# Antibody Fv variants against a DUF6036 domain-containing protein

The target was a DUF6036 domain-containing protein from the Terrabacteria group.

Target sequence: MDKTPLFAELNDNLANENITLEIICAGGFVLEYYNLRGTQDVDAFYTENEKIRNIIQQVGEKYNANEPDELWLNNSVANMNRIPPRKICTPVFQFSHLTVLMPPLDYILGMKLESGRERDKHDSAEIIRRLKLIRGYRPKSV

Starting Fv, numbered sequentially along each chain: VH: QVQLVQSGAEVKKPGASVKVSCKAFGYDLTRVQIHWVRQAPGQGLEWVGWIRLGSGYTRYAQKFQGRVTMTRDTSISTAYMELSRLRSDDTAVYYCARRGGKFTVGLDSWGQGTMVTVSS VL: DIQMTQSPSSVSASVGDRVTIACQASQYIYTVLNWYQQRPGKAPQLLIYAADKLQSGVPSRFSGSGSGTDFTLTINSLQPEDFATYYCQQGFGSSYTFGGGTKLEIK

Structure prediction before any mutation:
Amino acid sequence: MDKTPLFAELNDNLANENITLEIICAGGFVLEYYNLRGTQDVDAFYTENEKIRNIIQQVGEKYNANEPDELWLNNSVANMNRIPPRKICTPVFQFSHLTVLMPPLDYILGMKLESGRERDKHDSAEIIRRLKLIRGYRPKSV
Amino acid sequence: QVQLVQSGAEVKKPGASVKVSCKAFGYDLTRVQIHWVRQAPGQGLEWVGWIRLGSGYTRYAQKFQGRVTMTRDTSISTAYMELSRLRSDDTAVYYCARRGGKFTVGLDSWGQGTMVTVSS
Amino acid sequence: DIQMTQSPSSVSASVGDRVTIACQASQYIYTVLNWYQQRPGKAPQLLIYAADKLQSGVPSRFSGSGSGTDFTLTINSLQPEDFATYYCQQGFGSSYTFGGGTKLEIK
């Protein structure tokens, strides 16, 4: 599910209000980025206000992406005390007013192992499997 | 899997209003967006606007802002488009169409169309 | 509003031919571009969404390509049922807009 148009339209609306926003992706959207599973929303770390929330809502309504109780882009499950350092993140999108950063998969594994939810246990198993495949299972450093 | 059935043809005089209905059939209709698209005889397609059945949230094309009102009745899963201050150049077939799925902007299910004729 | 310029406005072709229809947007729309087929007296039907994704039930002889501003619908090995009018439509901007249409006629 390609969410690029949603991020592009979010950027255009932020630009119209002269607002800049940086988000660091979290949750299921990180797994979608790494092709482990799809997700219906984008969990992320960011500071919001009423203007930013309204802009996010308007984009979601256009793309039929909001749920009745949750916006397509939200920070409802993101623990701001556990925000990934920017230097370990990869920029996925660098628009004029919106920057979207992606943490590494092993950082997300750490967060999911702390959670204890059933979905997070399943996700953790899939992440571990993927990390073994990507890294060739054997350490390269000796 | 959404089927759309529209109300019958209308003949109106200039200055009148017309209200066209579009009944949706399907599984989860609370999040369905119903788009309205018109086609004048021998002409192309023109987008009028959309409404979400569940919430009633609307967006209208700038050309129709102030003349069009879209409403719905969730108890019968029906969307309505009302166009006021009709002119002869509003003569067209009016289609309702569903936007397919999340993040997809394609109109993947269409009603049969409602002919609206505006003549003296 | 984003203007959609569709070309050609009409094309004559024979069964078995390959036909290419172009659509150009007045600004960058990423891949938010759809293609519709309309047979005479019928409602339009979705063929391609998100520029290159084939709608369920659409024959594989139809394909779409492009991103940004320039998009193409290709029909390989035309069949008798393919003689219709084709429309592109952008969904990125604040209004949805259609191209002017391409009428595909039997030669």

All structures and binding effects here were computed, not measured.

## CDR-H3 and the neighbouring loops

The first swap was heavy K102Y in CDR-H3, where the lysine had hydrogen-bonded to target Gln40 and formed a salt bridge with target Glu67. The variant's predicted grip loosened sharply against the starting design, and it had no reliable binding pose. Tyrosine cannot replace the positive charge, so losing the salt bridge was a plausible cause, though the ring may also have fitted poorly.

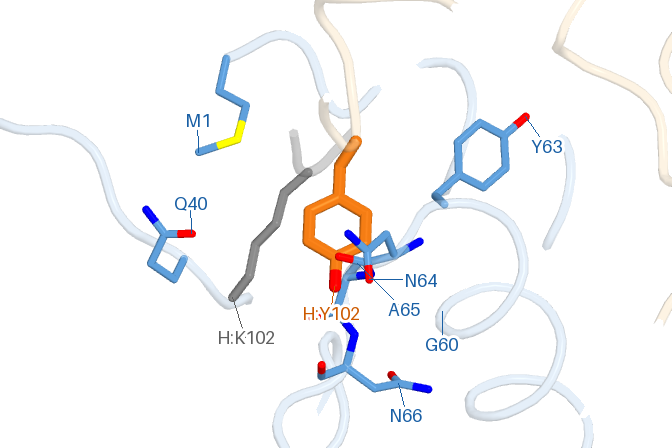
Heavy K102Y laid onto the earlier pose, with the old side chain gray, the new one orange and target residues, including Gln40 and Ala65, blue. Dashes in these pictures mark polar contacts in a single prediction; the description keeps to bonds found in a majority of the models.

Light Y30S replaced a CDR-L1 tyrosine that had rested against Thr4 and Ala8 on the target's N-terminal helix. Relative to the starting design, predicted binding deteriorated badly. The variant could not be placed with confidence, but serine was probably too small to cover those two residues, which sit about a helical turn apart.

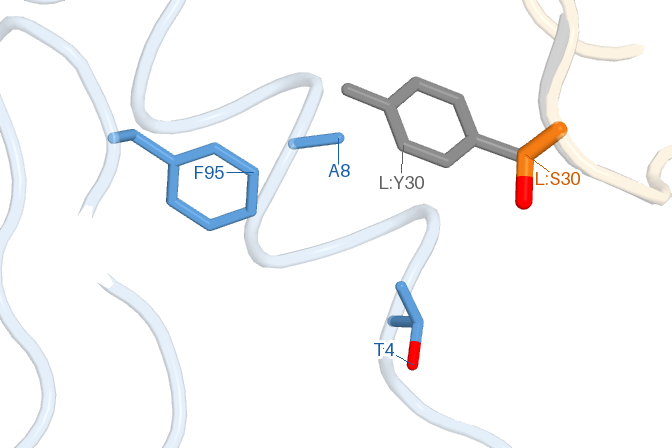
Light Y30S laid onto the earlier pose, beside target Thr4, Ala8 and Phe95.

Heavy W50R changed a CDR-H2 tryptophan that had leaned on target Glu61. With arginine in place, the binder was predicted to underperform the starting design. Its pose was uncertain, so the cause stayed unclear. A nearby glutamate was evidently not enough to make a positive charge useful.

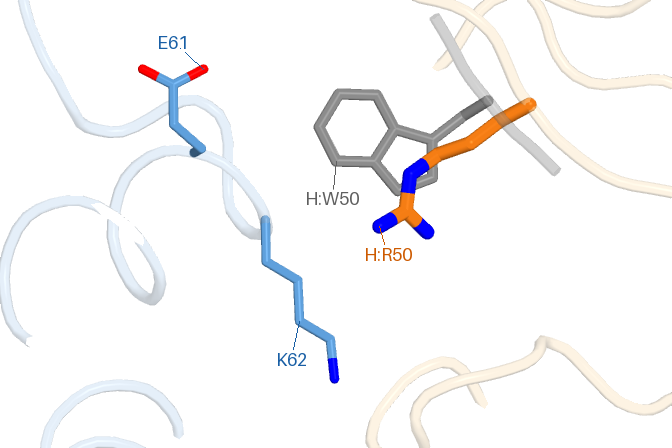
Heavy W50R with target Glu61 and Lys62.

Heavy R99L altered a CDR-H3 arginine that had hydrogen-bonded to the backbone of target Lys62 and Tyr63 and lain against Tyr63. Against the target, the leucine form was predicted to perform far better than the start, and it became the best design so far. Heavy Leu99 packed against target Asn64, while heavy Arg31 gained hydrogen bonds to that residue's side chain and backbone and to the backbone of target Asn66. A compact, uncharged side chain may have let this target loop settle more comfortably, without the cost of stripping water from an arginine.

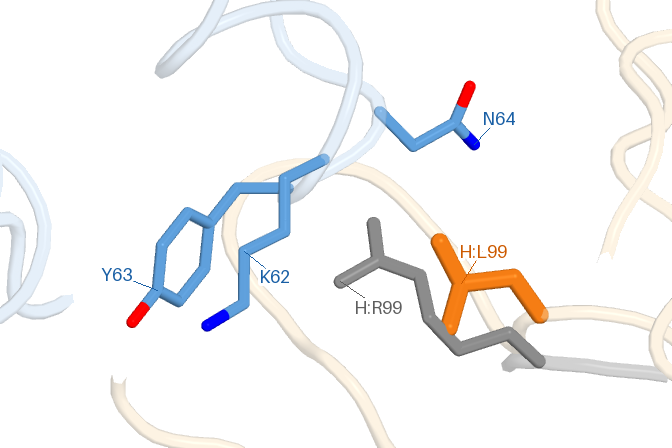
Heavy R99L with target Lys62, Tyr63 and Asn64.

With heavy R99L carried forward, heavy W50V again replaced the tryptophan lying against target Glu61. Predicted affinity came out about even with the best design so far, and the swap was not kept. Valine made no lasting target contact, and heavy Arg31 and Arg52 lost some hydrogen bonds. Meanwhile, heavy Phe103 reached target Trp72, and target Tyr63 gained a backbone bond to heavy Thr104 and packing from light Val32, which may have compensated. Since the ring appeared dispensable, the earlier trouble with arginine perhaps came from its charge or length.

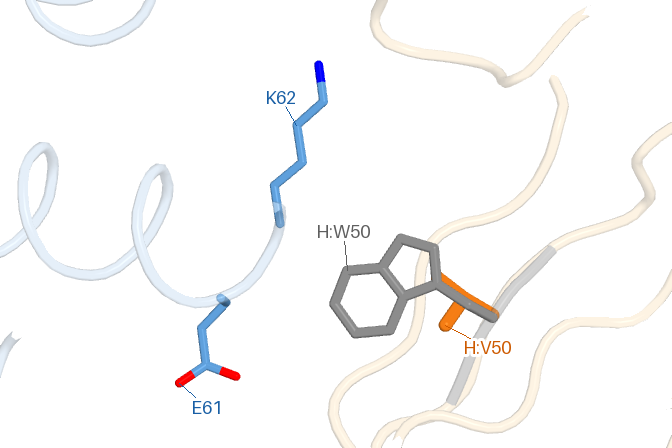
Heavy W50V with target Glu61 and Lys62.

Heavy L99I exchanged the leucine touching target Asn64 for its isomer. The modelled grip neither tightened nor loosened appreciably, so leucine stayed. Isoleucine met the same asparagine, although heavy Arg31 lost its bond to that side chain. The position seemed to accept a medium aliphatic residue with either branching pattern.

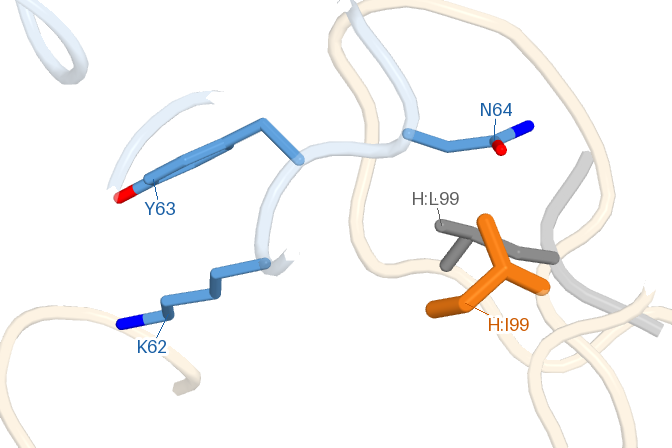
Heavy L99I with target Lys62, Tyr63 and Asn64.

## Around the target's Glu61 to Glu67 stretch

The next variant was heavy F103V + light G91E. Heavy Phe103 had nestled among target Met1, Lys3, Leu6, Gln40 and Ala65, with a backbone-to-backbone hydrogen bond to target Tyr63. In CDR-L3, light Gly91 had bonded through its backbone to target Lys62. Relative to the best design so far, computed binding deteriorated severely, and no dependable pose emerged. Valine may have underfilled the phenylalanine's site, or glutamate may have crowded the glycine's; the paired swaps could not separate these explanations.

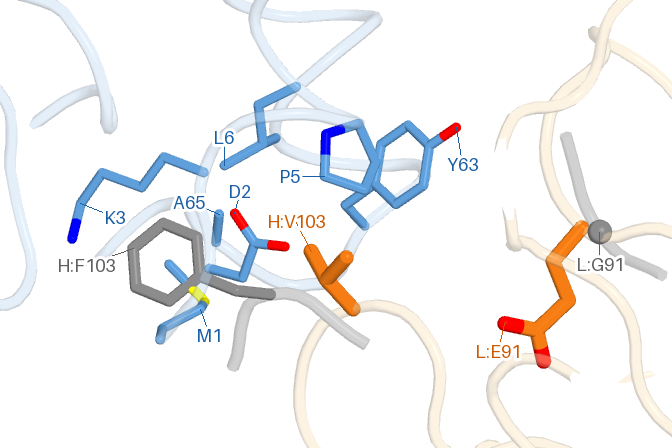
Heavy F103V + light G91E with target residues including Met1, Lys3, Leu6, Tyr63 and Ala65.

Heavy R52N + light G93E changed CDR-H2 and CDR-L3 together. Heavy Arg52 had packed against and hydrogen-bonded to target Glu61 and Asn64, also forming a salt bridge with the glutamate. The backbone of light Gly93 had bonded to target Glu9 and Lys62. With both swaps in place, the binder was predicted to roughly match the best design so far, and neither was retained. Heavy Asn52 bonded to the backbone and side chain of target Glu61, which also gained a bond from heavy Ser55. Light Glu93 kept the backbone bonds and touched target Asp12 despite their like charges. Neutral hydrogen bonds may have stood in for the salt bridge, or the swaps may have offset each other.

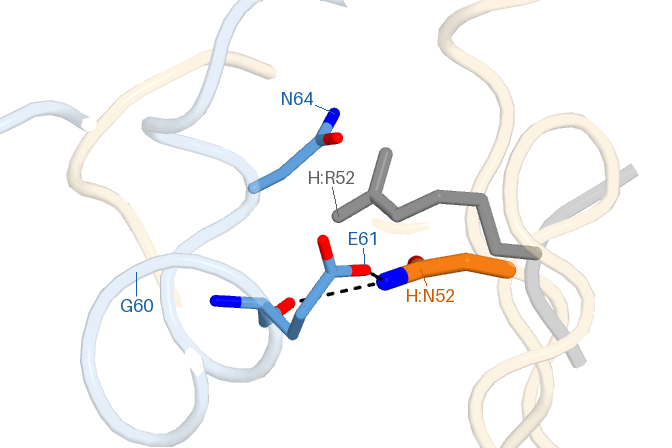
Heavy R52N with target Gly60, Glu61 and Asn64.

Heavy Q33R + K102W replaced a CDR-H1 glutamine that had bonded to the backbone of target Glu61, along with the CDR-H3 lysine that bonded to target Gln40, lay against Ala65 and paired with Glu67. Against the target, this form was predicted to perform far worse than the best design so far, and its placement was unresolved. The result fitted a need for lysine over an aromatic at heavy position 102, although the new arginine could also have contributed.

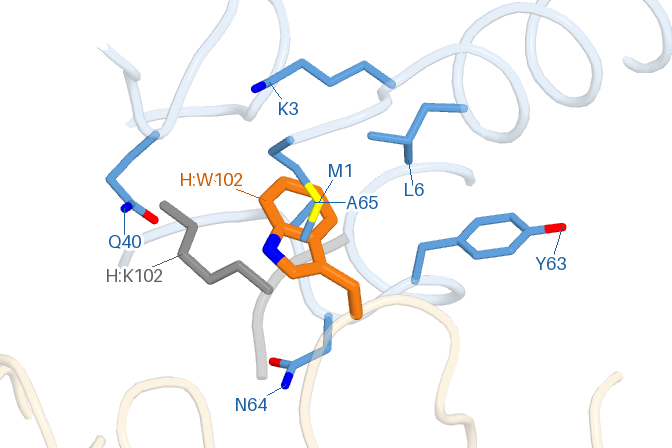
Heavy K102W with target residues including Gln40, Tyr63, Asn64 and Ala65.

## CDR-L1 and CDR-H1

Light Y30Q replaced the tyrosine covering target Thr4 and Ala8. Set against the best design so far, its predicted affinity came out far behind, with no trustworthy pose to inspect. Glutamine is longer than serine, yet both fared badly, suggesting that this patch of helix favored the broad, flat ring over a polar substitute.

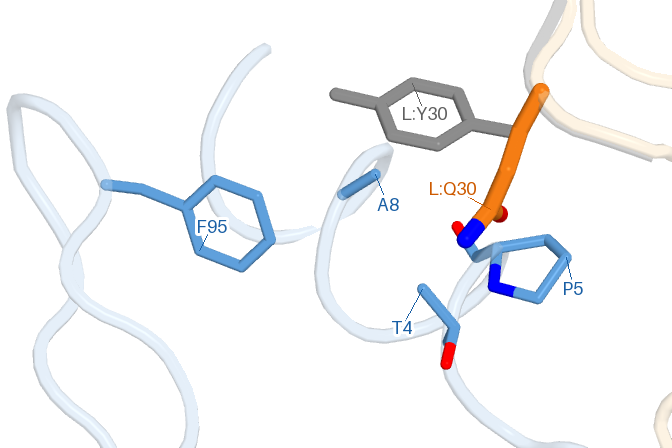
Light Y30Q laid onto the earlier pose, beside target Thr4, Pro5, Ala8 and Phe95.

Light V32M changed a nearby valine that had sat against target Pro5. The variant's predicted grip loosened. Methionine kept that contact and reached target Tyr63, but heavy Arg31 lost its bonds to target Asn64, and light Phe92 came off target Glu9. Heavy Ser55 gained a bond to target Glu61. The longer side chain possibly nudged the partners out of alignment, costing more than its extra packing returned.

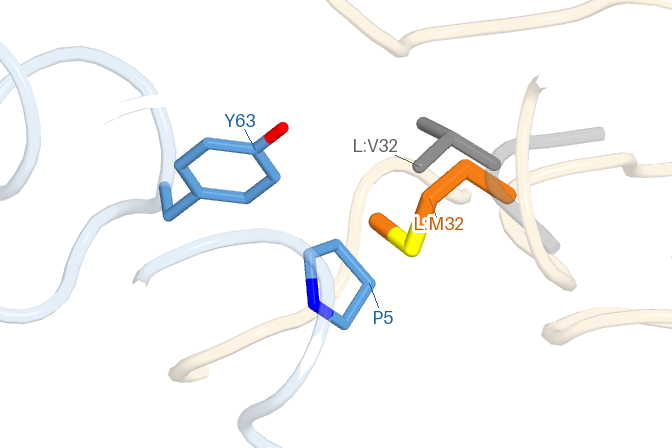
Light V32M with target Pro5 and Tyr63.

Heavy R31A replaced the CDR-H1 arginine that had hydrogen-bonded to target Asn64 and Asn66 and formed a salt bridge with target Glu67. Relative to the best design so far, predicted binding persisted essentially unchanged, and arginine stayed. Alanine only grazed target Asn64, so the contacts did not explain the tolerance. Perhaps the arginine's bonds had done little more than repay the cost of ordering a flexible, well-hydrated side chain.

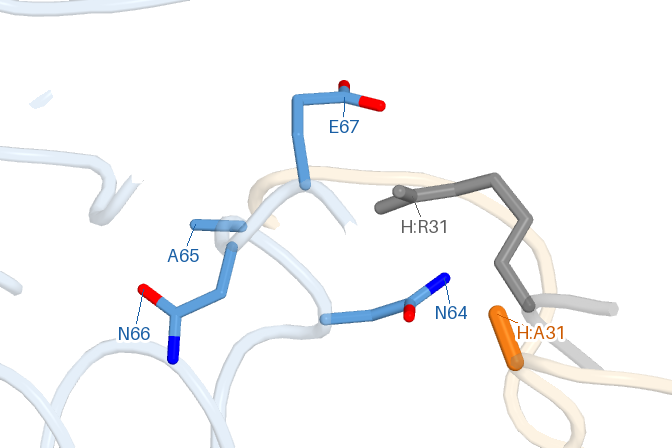
Heavy R31A with target Asn64, Ala65, Asn66 and Glu67.

## Near target Glu61, Glu9 and Asp12

Heavy Y57S + light T31N changed a CDR-H2 tyrosine that had rested on target Glu61 and a CDR-L1 threonine that had only brushed target Asp2 and Pro5. With both in place, the binder was predicted to outperform the best design so far, and the pair was carried forward. Heavy Ser57 hydrogen-bonded to target Glu61, while light Asn31 remained as peripheral as the threonine. A small hydroxyl donor plausibly suited the carboxylate, but neither swap was tested alone, so the gain belonged to the pair.

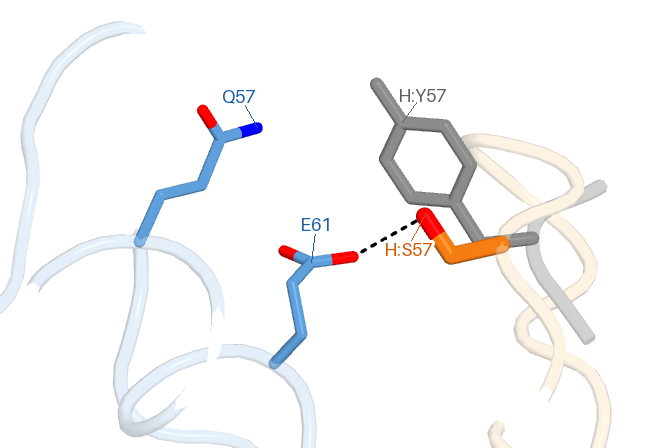
Heavy Y57S with target Gln57 and Glu61.

Light G93K replaced the CDR-L3 glycine whose backbone had bonded to target Glu9 and Lys62. Against the target, the lysine form was predicted to perform worse than the best design so far. It made a salt bridge with target Asp12 and kept the bond to Lys62, but lost the one to Glu9. Heavy Trp50 also lost its packing against target Lys62, and heavy Ser57 its bond to target Glu61. These losses may have outweighed the new ion pair. Glutamate had been tolerated here alongside another swap, so simple charge matching to target Asp12 was a poor guide.

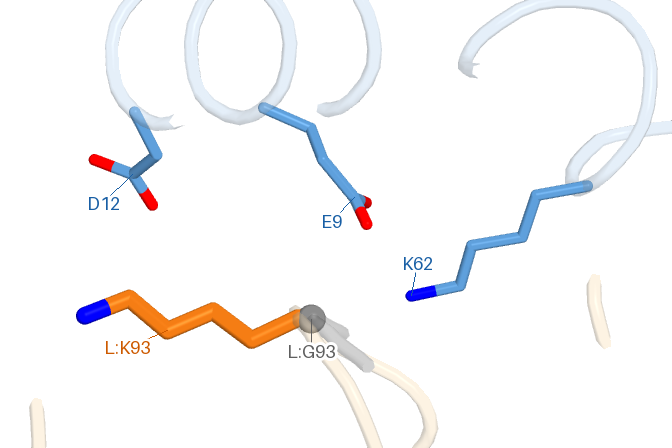
Light G93K with target Glu9, Asp12 and Lys62.

## The whole interface

The best design overall carried heavy R99L + heavy Y57S + light T31N. Its predicted binding was far better than the start's, and its interface was modelled with moderate confidence.

Final Fv: VH: QVQLVQSGAEVKKPGASVKVSCKAFGYDLTRVQIHWVRQAPGQGLEWVGWIRLGSGSTRYAQKFQGRVTMTRDTSISTAYMELSRLRSDDTAVYYCARLGGKFTVGLDSWGQGTMVTVSS VL: DIQMTQSPSSVSASVGDRVTIACQASQYIYNVLNWYQQRPGKAPQLLIYAADKLQSGVPSRFSGSGSGTDFTLTINSLQPEDFATYYCQQGFGSSYTFGGGTKLEIK

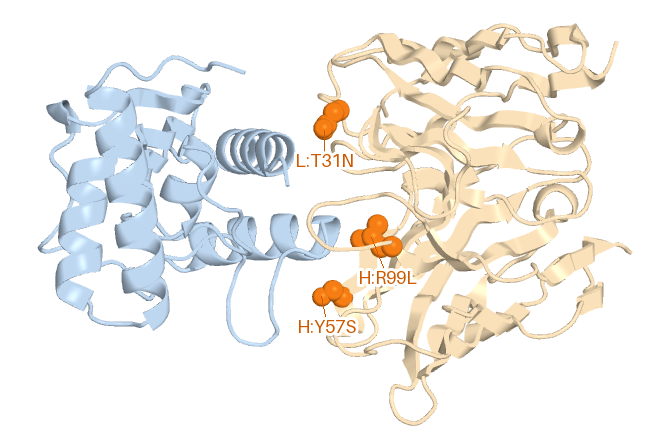
The final complex, with the target pale blue, the binder pale orange and side chains that differ from the start as orange spheres.

The predictions favored an aromatic ring at light Tyr30 against the target's N-terminal helix, with compact valine rather than methionine at light position 32. In CDR-H3 they favored leucine or isoleucine at heavy position 99 against target Asn64, and heavy Lys102 reaching target Gln40 and Glu67. The broad packing of heavy Phe103 and the small size of light Gly91 also looked worth preserving, though they were only changed together. Around target Glu61, the preferred design offered hydrogen-bond donors, including heavy Arg52, Ser55 and Ser57.

Heavy positions 31 and 50 were more forgiving, accepting alanine and valine respectively. The predictions argued against arginine at heavy 50 or 99, aromatics at heavy 102, serine or glutamine at light 30, and lysine at light 93. They also cautioned against adding a contact at the expense of those already holding other parts of the interface.